A nanobody against an S1 motif protein

The target is an S1 motif domain-containing protein from Entomoplasmatales, and the sequence used may represent just one domain of it.

Target sequence: MINQIVKAKITDIAPFGAFCAVELDGKTYKGLIHISEIANEFIRDINEFIEPGQEVEVKILSIDEAKNQLKLSIKQVNND

Starting nanobody sequence: QVQLVESGGGSVQAGGSLRLSCAASGQGFLIPAMGWFRQAPGKEREGVAALKTVTRQTYYADSVKGRFTVSLDNAKNTVYLQMNSLKPEDTALYYCAAAERKPKDPLDPSEYDYWGQGTQVTVSA

Here is the predicted structure of the unmutated complex.
Amino acid sequence: MINQIVKAKITDIAPFGAFCAVELDGKTYKGLIHISEIANEFIRDINEFIEPGQEVEVKILSIDEAKNQLKLSIKQVNND
Amino acid sequence: QVQLVESGGGSVQAGGSLRLSCAASGQGFLIPAMGWFRQAPGKEREGVAALKTVTRQTYYADSVKGRFTVSLDNAKNTVYLQMNSLKPEDTALYYCAAAERKPKDPLDPSEYDYWGQGTQVTVSA
């Protein structure tokens, strides 16, 4: 699952990142997209780019199976 | 200050293709949206295609859907407009623009803050 590209549904925006839900293998994970993983450029306000209810493509960076939590990246979806 | 430089305009016959480029520089922060606009003589400036920079969601005027493709190359800070199956009605001065705030209508020129000088596209019958 790490490095897989999946769809995430944004649930909440905070100053440090965006929270979302990811459905994988019939299981729902809570995801965090840290602000540093949205873009390399300075972001003045995350709400200018993504919003709750939106589906976005993300790359799975790490998995905490005990807590059903994912660390996710938008910027790495298209980076090689 | 954001600076936008368009290139790639020119003259082609109907059915031909052109690729416009818009190099962006001078921004100290991520721009939420970039777009292409056009103005023919005697007409109001109209939205052609736009892109949201993070999600890469694209928007097209009905008159260009299926023929034009907008894209972004982050490594070069460059937005492109690939124009295929060109028609004489596409003849216009084409502008690149950037929005400092998320636009409600990405094809509305009034929501854009920074503008390039424009590049002419002429399509002959």

The site combines helical residues, including Ile38, Glu48, Phe49 and Ile74, with loop residues such as Glu41, Phe42, Arg44 and Glu51. Both chains are numbered sequentially, without an antibody numbering scheme, and every change is made in the binder. All structures and outcomes here are computed predictions, not laboratory measurements.

In the starting design, the first current lead, Phe29, Leu30 and Pro32 of the binder's CDR1 loop lie against the target's Glu41 to Arg44 stretch, Glu48 and Phe49. Val54 in CDR2 meets a hydrophobic patch, while Glu100, Arg101 and Lys102 in CDR3 face a largely charged surface.

Trial 1, Phe29Leu + Thr53Ile + Arg101Lys, is expected to hurt badly. In the current lead, Phe29 rests on the target's Phe42 and Arg44, Thr53 grazes its Phe49, and Arg101 lies against its Glu48. The variant has no reliable predicted placement, so the damage cannot be traced to one change.

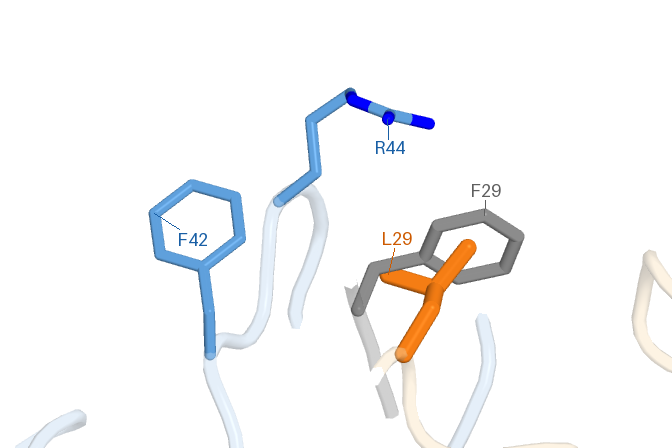
Phe29Leu near the target's Phe42 and Arg44, with the old side chain gray, the new one orange and target residues blue. These views use one predicted model apiece and draw its polar contacts as dashes; only those that persist from model to model count as bonds in the text.

Trial 2, Phe29Pro + Lys104Arg + Pro106Tyr, is expected to hurt. Proline loses phenylalanine's hold on the target's Phe42 and Arg44, and positions 104 and 106 make no lasting contact before or after. The binder's Glu100 loses its backbone hydrogen bond and packing with Arg44, while its Lys52 and Thr55 find new partners, suggesting a shifted pose.

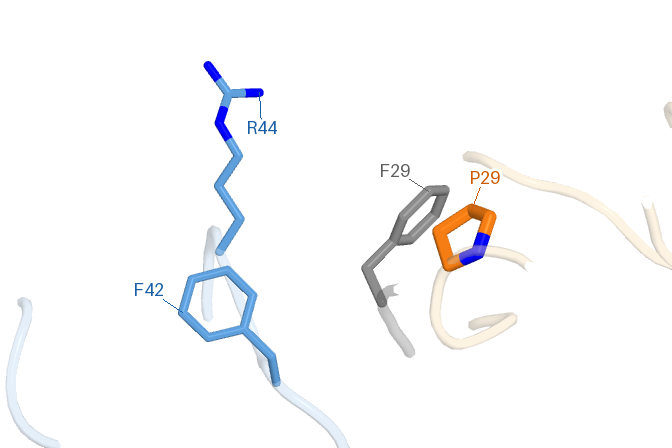
Phe29Pro beside the target's Phe42 and Arg44.

Trial 3, Leu30Gln + Ile31Tyr + Arg56His, is expected to make little difference. Glutamine keeps leucine's contacts with the target's Glu41 and Phe49, trades Ile43 for Ala39, and preserves the backbone hydrogen bond to Phe42. Position 31 still only brushes Phe49. His56 settles against the target's Asn78, but the binder's Glu100 loosens on Arg44. Position 30 appears to tolerate a long polar side chain.

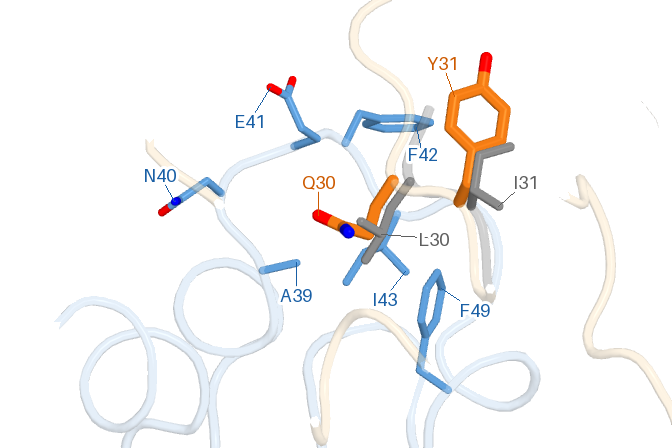
Leu30Gln + Ile31Tyr with the target's Ala39, Glu41, Phe42, Ile43 and Phe49.

Trial 4, Phe29Trp + Val54Ala + Arg56Leu, is also expected to be roughly neutral. Tryptophan keeps the target's Arg44 but leaves Phe42. Alanine reaches only Phe49 of the Ile38, Phe49 and Ile74 patch that valine covers, and position 56 remains marginal. A new salt bridge from the binder's Lys76 to the target's Glu41 may offset these losses. None of the changes so far is kept.

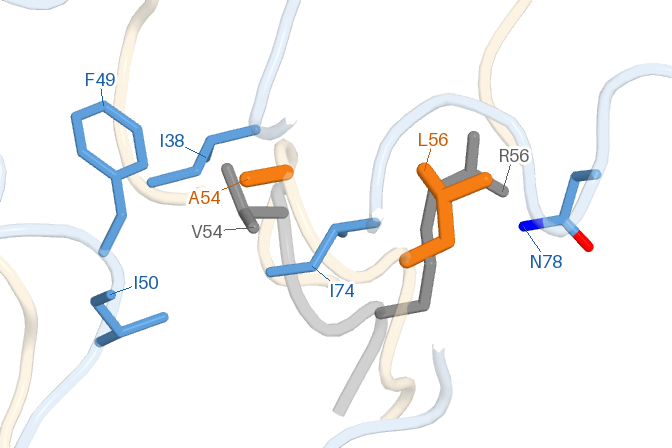
Val54Ala + Arg56Leu near the target's Ile38, Phe49, Ile74 and Asn78.

Trial 5, Gly28Phe + Ile31Phe + Glu100Asp, is expected to help, and it becomes the current lead. The new phenylalanines, like the residues they replace, only skim the target's Phe42 and Phe49. The shorter aspartate gives up packing against the target's Arg44 but keeps the salt bridge and backbone hydrogen bond. The binder's Lys76 gains salt bridges to the target's Glu41 and Asp80. Which change deserves credit is unresolved.

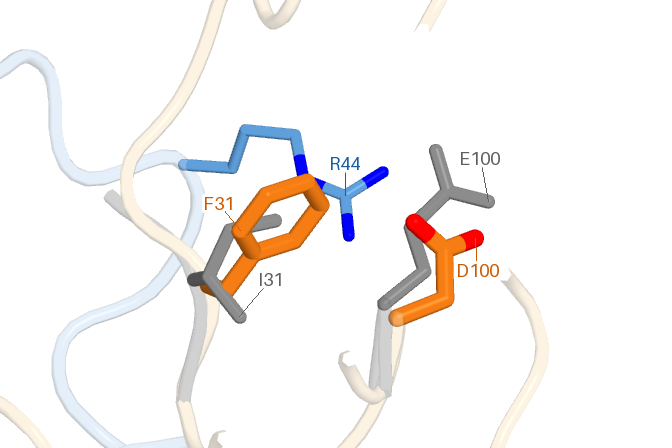
Glu100Asp + Ile31Phe, with the target's Arg44.

Trial 6, Phe29Leu + Phe31Ile + Arg101Glu, is expected to hurt severely. No dependable complex is predicted. Leucine removes the ring lying on the target's Phe42 and Arg44, and glutamate would put a negative charge beside its Glu48. Either seems a likelier cause than restoring the peripheral Ile31.

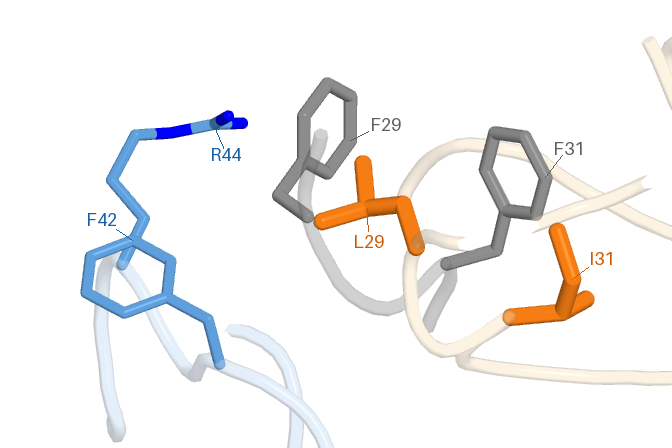
Phe29Leu + Phe31Ile near the target's Phe42 and Arg44.

In trial 7, Leu30Thr + Pro32Ile is expected to hurt greatly. Leu30 and Pro32 both press on the target's Phe49 in the current lead, and the variant's position is uncertain. Side chains that branch close to the backbone may distort this part of CDR1, which hydrogen-bonds to the target's Phe42.

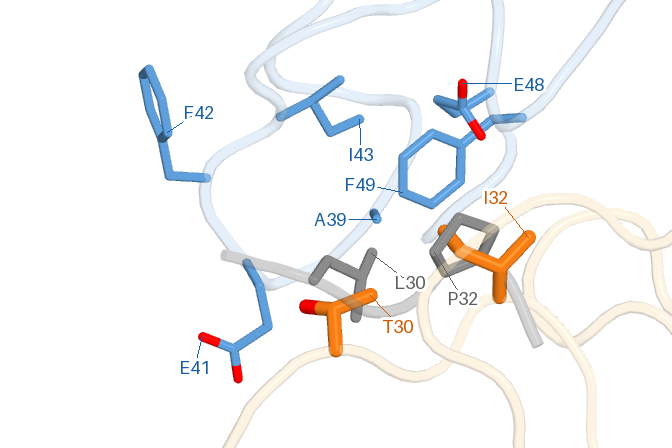
Leu30Thr + Pro32Ile with the target's Glu41, Phe42, Glu48 and Phe49.

Trial 8, Phe29Trp + Leu30Arg, is expected to hurt. Tryptophan retains the target's Phe42 and Arg44, and arginine adds contact with Ala39 and a salt bridge to Glu41. The binder's Lys76, meanwhile, loses its links to Glu41 and Asp80. The contacts do not clearly explain the decline, though neighboring bulky residues may fit less comfortably.

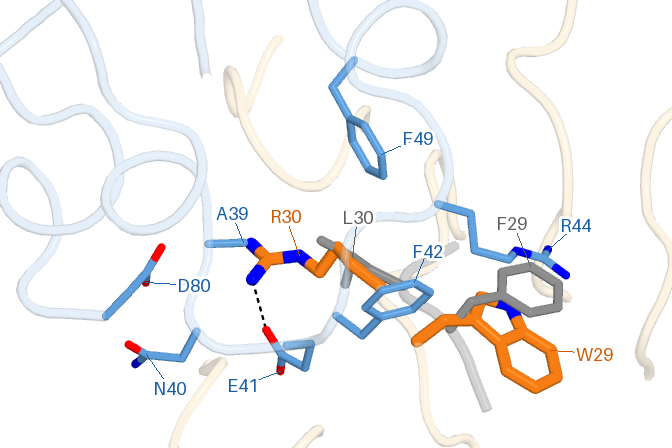
Leu30Arg + Phe29Trp with the target's Ala39, Glu41, Phe42, Arg44 and Phe49.

Trial 9, Leu30Lys, is expected to help and gives the new current lead. Lysine preserves leucine's packing on the target's Glu41 and Phe49 and the backbone bond to Phe42, adding contact with Ala39 and a salt bridge to Glu41. The binder's Lys76 again lets go, while its Arg56 and Asn74 settle against the target's Asn78 and Asp80, respectively. Lysine's hydrocarbon stem probably stands in for leucine while its tip pairs with the acid. Arginine makes the same contacts in trial 8, so lysine's slimmer shape or the retention of Phe29 may be the difference.

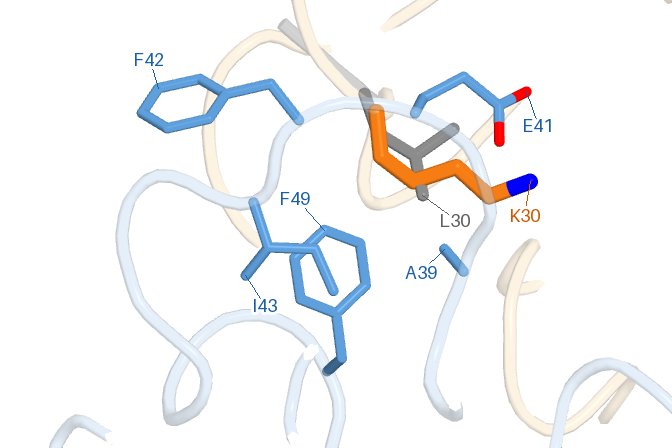
Leu30Lys among the target's Ala39, Glu41, Phe42, Ile43 and Phe49.

Trial 10, Lys30Asp + Val54Leu + Arg56Gly, is expected to hurt heavily. The variant finds no convincing pose. Aspartate would face the like charge of the target's Glu41, leucine alters the fit to the hydrophobic patch, and glycine removes the salt bridge that Arg56 now makes with the target's Asp80. Their separate effects are unknown.

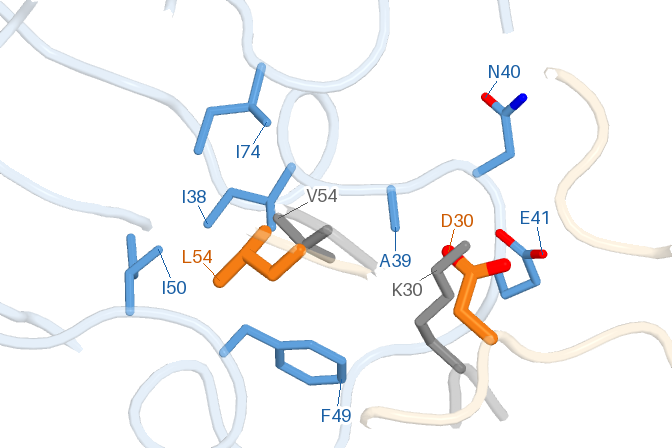
Lys30Asp + Val54Leu laid onto the earlier pose, near the target's Ile38, Glu41, Phe49 and Ile74.

With trial 11, Phe28Ile + Phe29Tyr + Arg101Tyr, the changes are expected to hurt a great deal. Phe28 is peripheral in the current lead, but Phe29 lies on the target's Phe42 and Arg44, and Arg101 on its Glu48. The variant cannot be placed reliably. As in trials 1 and 6, positions 29 and 101 change together, confounding their roles.

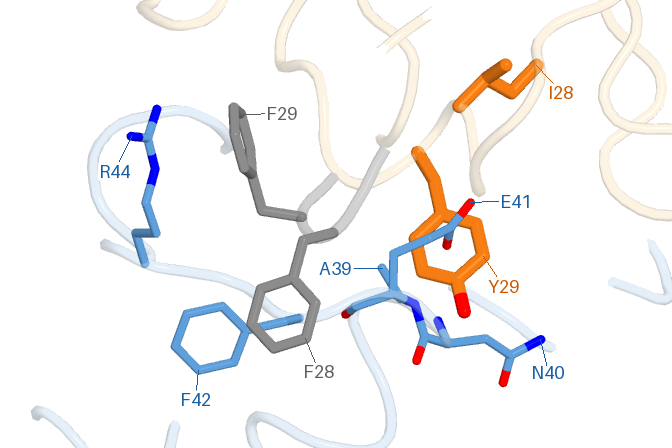
Phe29Tyr + Phe28Ile laid onto the earlier pose, near the target's Glu41, Phe42 and Arg44.

Trial 12, Phe28Gly + Lys30Leu, restores the starting residues at these positions and is expected to hurt. Position 28 only grazes the target's Phe42 either way. Leucine forfeits the contact with Ala39 and the salt bridge to Glu41, and the binder's Asn74 leaves the target's Asp80. This agrees with trial 9, although glycine may also contribute.

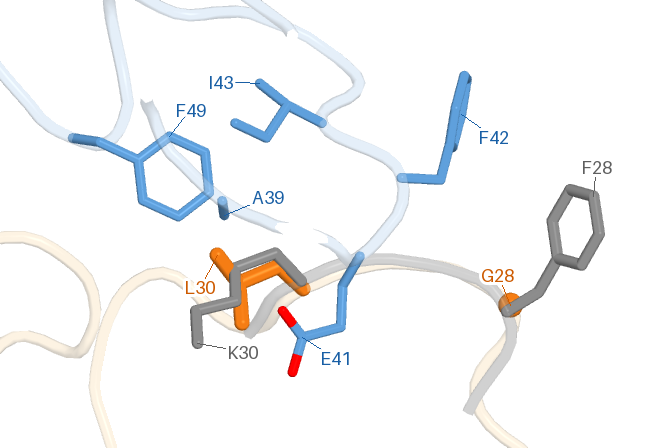
Lys30Leu + Phe28Gly with the target's Ala39, Glu41, Phe42 and Phe49.

Trial 13, Gln57Glu + Asp113Ser, is expected to help, and both changes pass into the current lead. Neither position, one in CDR2 and the other in CDR3, touches the target consistently before or after. The contacts do not explain the gain, which might arise indirectly through loop shape or charge distribution.

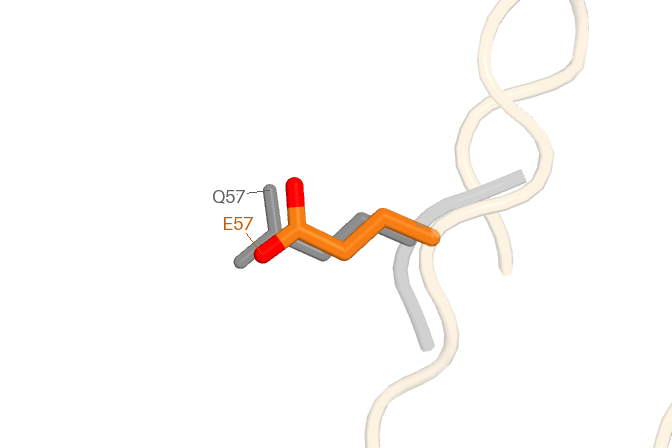
Gln57Glu, with no target residue close enough to be drawn.

Trial 14, Phe31Pro + Arg56Pro, is expected to hurt sharply. Phe31 only brushes the target's Phe49, whereas Arg56 rests on its Asn78 and pairs with its Asp80. No trustworthy arrangement emerges for the variant. Besides removing that charge pair, the prolines restrict the backbone and could reshape CDR1 and CDR2.

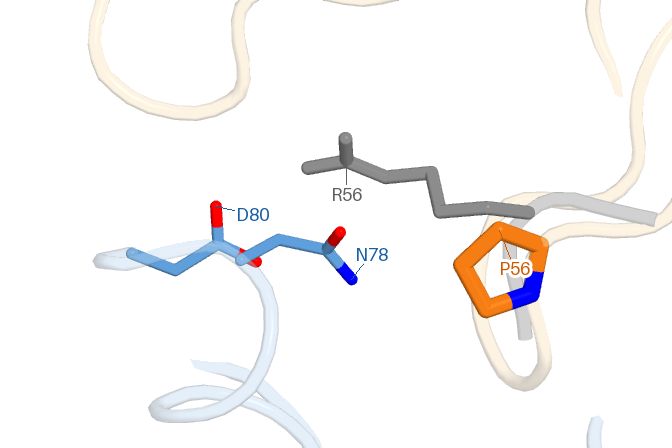
Arg56Pro laid onto the earlier pose, beside the target's Asn78 and Asp80.

In trial 15, Pro32Ser + Arg56Glu is expected to hurt badly, leaving the binding pose unresolved. Serine replaces the rigid ring that sits on the target's Phe49, and glutamate would turn attraction to its Asp80 into repulsion. Since trials 3 and 4 tolerate other residues at position 56 in the starting design, arginine is not always required there.

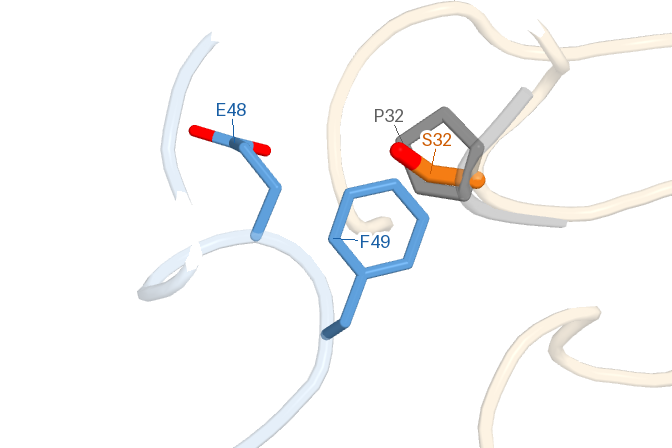
Pro32Ser laid onto the earlier pose, near the target's Glu48 and Phe49.

Trial 16, Arg101Ala, is expected to hurt severely on its own. Arginine packs against the target's Glu48 despite lying near the like charge of its Arg44. Alanine relieves that repulsion but scarcely reaches Glu48. The packing, or arginine's support of CDR3, apparently outweighs the electrostatic cost, consistent with the poor showing of variants carrying lysine, glutamate or tyrosine here.

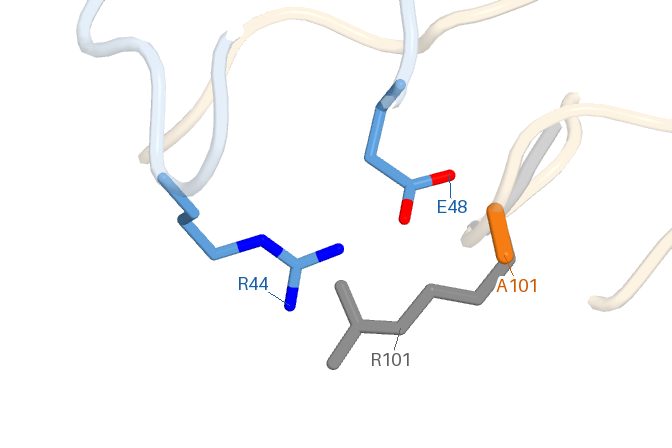
Arg101Ala with the target's Arg44 and Glu48.

Trial 17, Lys30Asn, is expected to hurt greatly. Lysine spans the target's Ala39, Glu41 and Phe49, while the asparagine variant has no credible pose. Lost charge is unlikely to be the whole reason, since leucine and glutamine both support a complex. A short polar side chain probably packs poorly here, which also fits the threonine and aspartate variants.

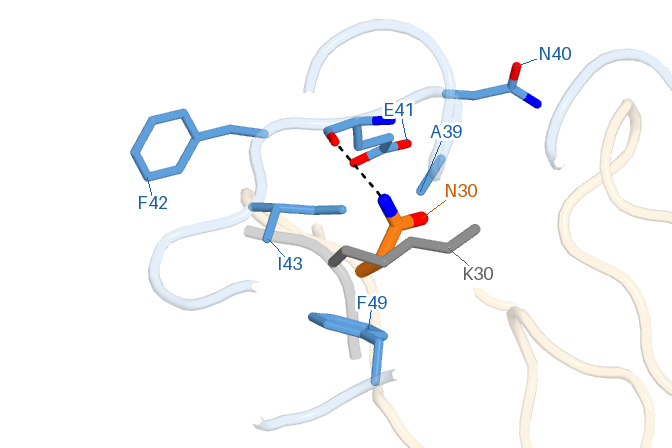
Lys30Asn among the target's Ala39, Glu41, Phe42 and Phe49.

Trial 18, Phe29Pro + Lys30Arg + Val54Ile, is expected to hurt heavily. Isoleucine keeps valine's hydrophobic partners and arginine keeps the salt bridge to the target's Glu41, but the backbone bond from position 30 to Phe42 disappears. Proline touches the target's Phe42 in place of Arg44, and the binder's Asn74 and Asp100 lose hydrogen bonds to Glu41 and Arg44, respectively. Proline may pull CDR1 out of register, though its effect is not isolated.

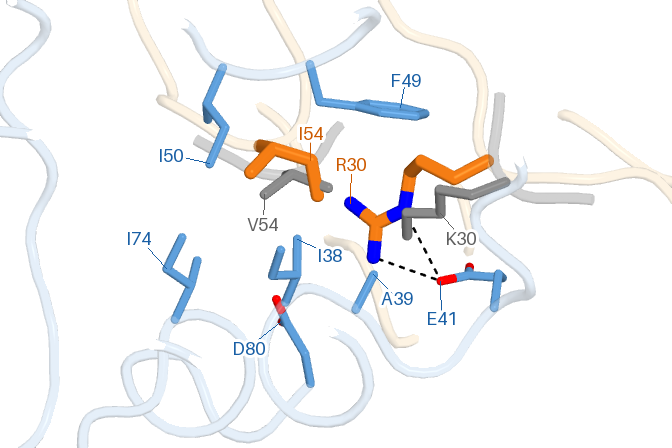
Lys30Arg + Val54Ile with the target's Ile38, Glu41, Phe49 and Ile74.

The best design overall is that of trial 13, carrying Gly28Phe + Leu30Lys + Ile31Phe + Gln57Glu + Glu100Asp + Asp113Ser. Its interface is modelled with confidence, and it is predicted to be far better than the start.

Final sequence: QVQLVESGGGSVQAGGSLRLSCAASGQFFKFPAMGWFRQAPGKEREGVAALKTVTRETYYADSVKGRFTVSLDNAKNTVYLQMNSLKPEDTALYYCAAADRKPKDPLDPSEYSYWGQGTQVTVSA

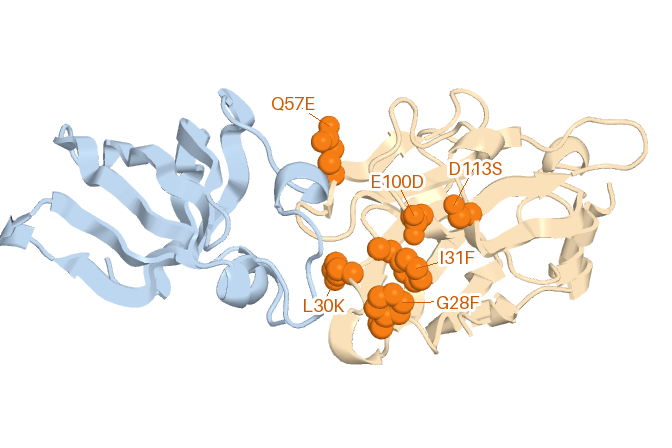
The whole final complex, with the target pale blue, the binder pale orange and side chains that differ from the start as orange spheres.

Against this target, the predictions favor a CDR1 that hydrogen-bonds to the backbone of the target's Phe42, with an aromatic residue at binder position 29 against the target's Arg44, lysine at 30 spanning Phe49 and Glu41, and proline at 32 on Phe49. In CDR2, binder Val54 covers the target's hydrophobic Ile38, Phe49 and Ile74, and Arg56 pairs with its Asp80, while the binder's framework Asn74 hydrogen-bonds to Glu41. In CDR3, the favored pattern is an acid at 100 for the target's Arg44, arginine at 101 against Glu48, and Lys102, never varied here, engaging Asn47, Glu48 and Glu51.

The clearest things to avoid, each supported by a single change, are a short polar residue such as asparagine at binder position 30 and the trimming of Arg101. Evidence from combined changes also argues against new prolines in CDR1 or CDR2, replacing Pro32, and placing acids opposite the target's Glu41, Glu48 or Asp80.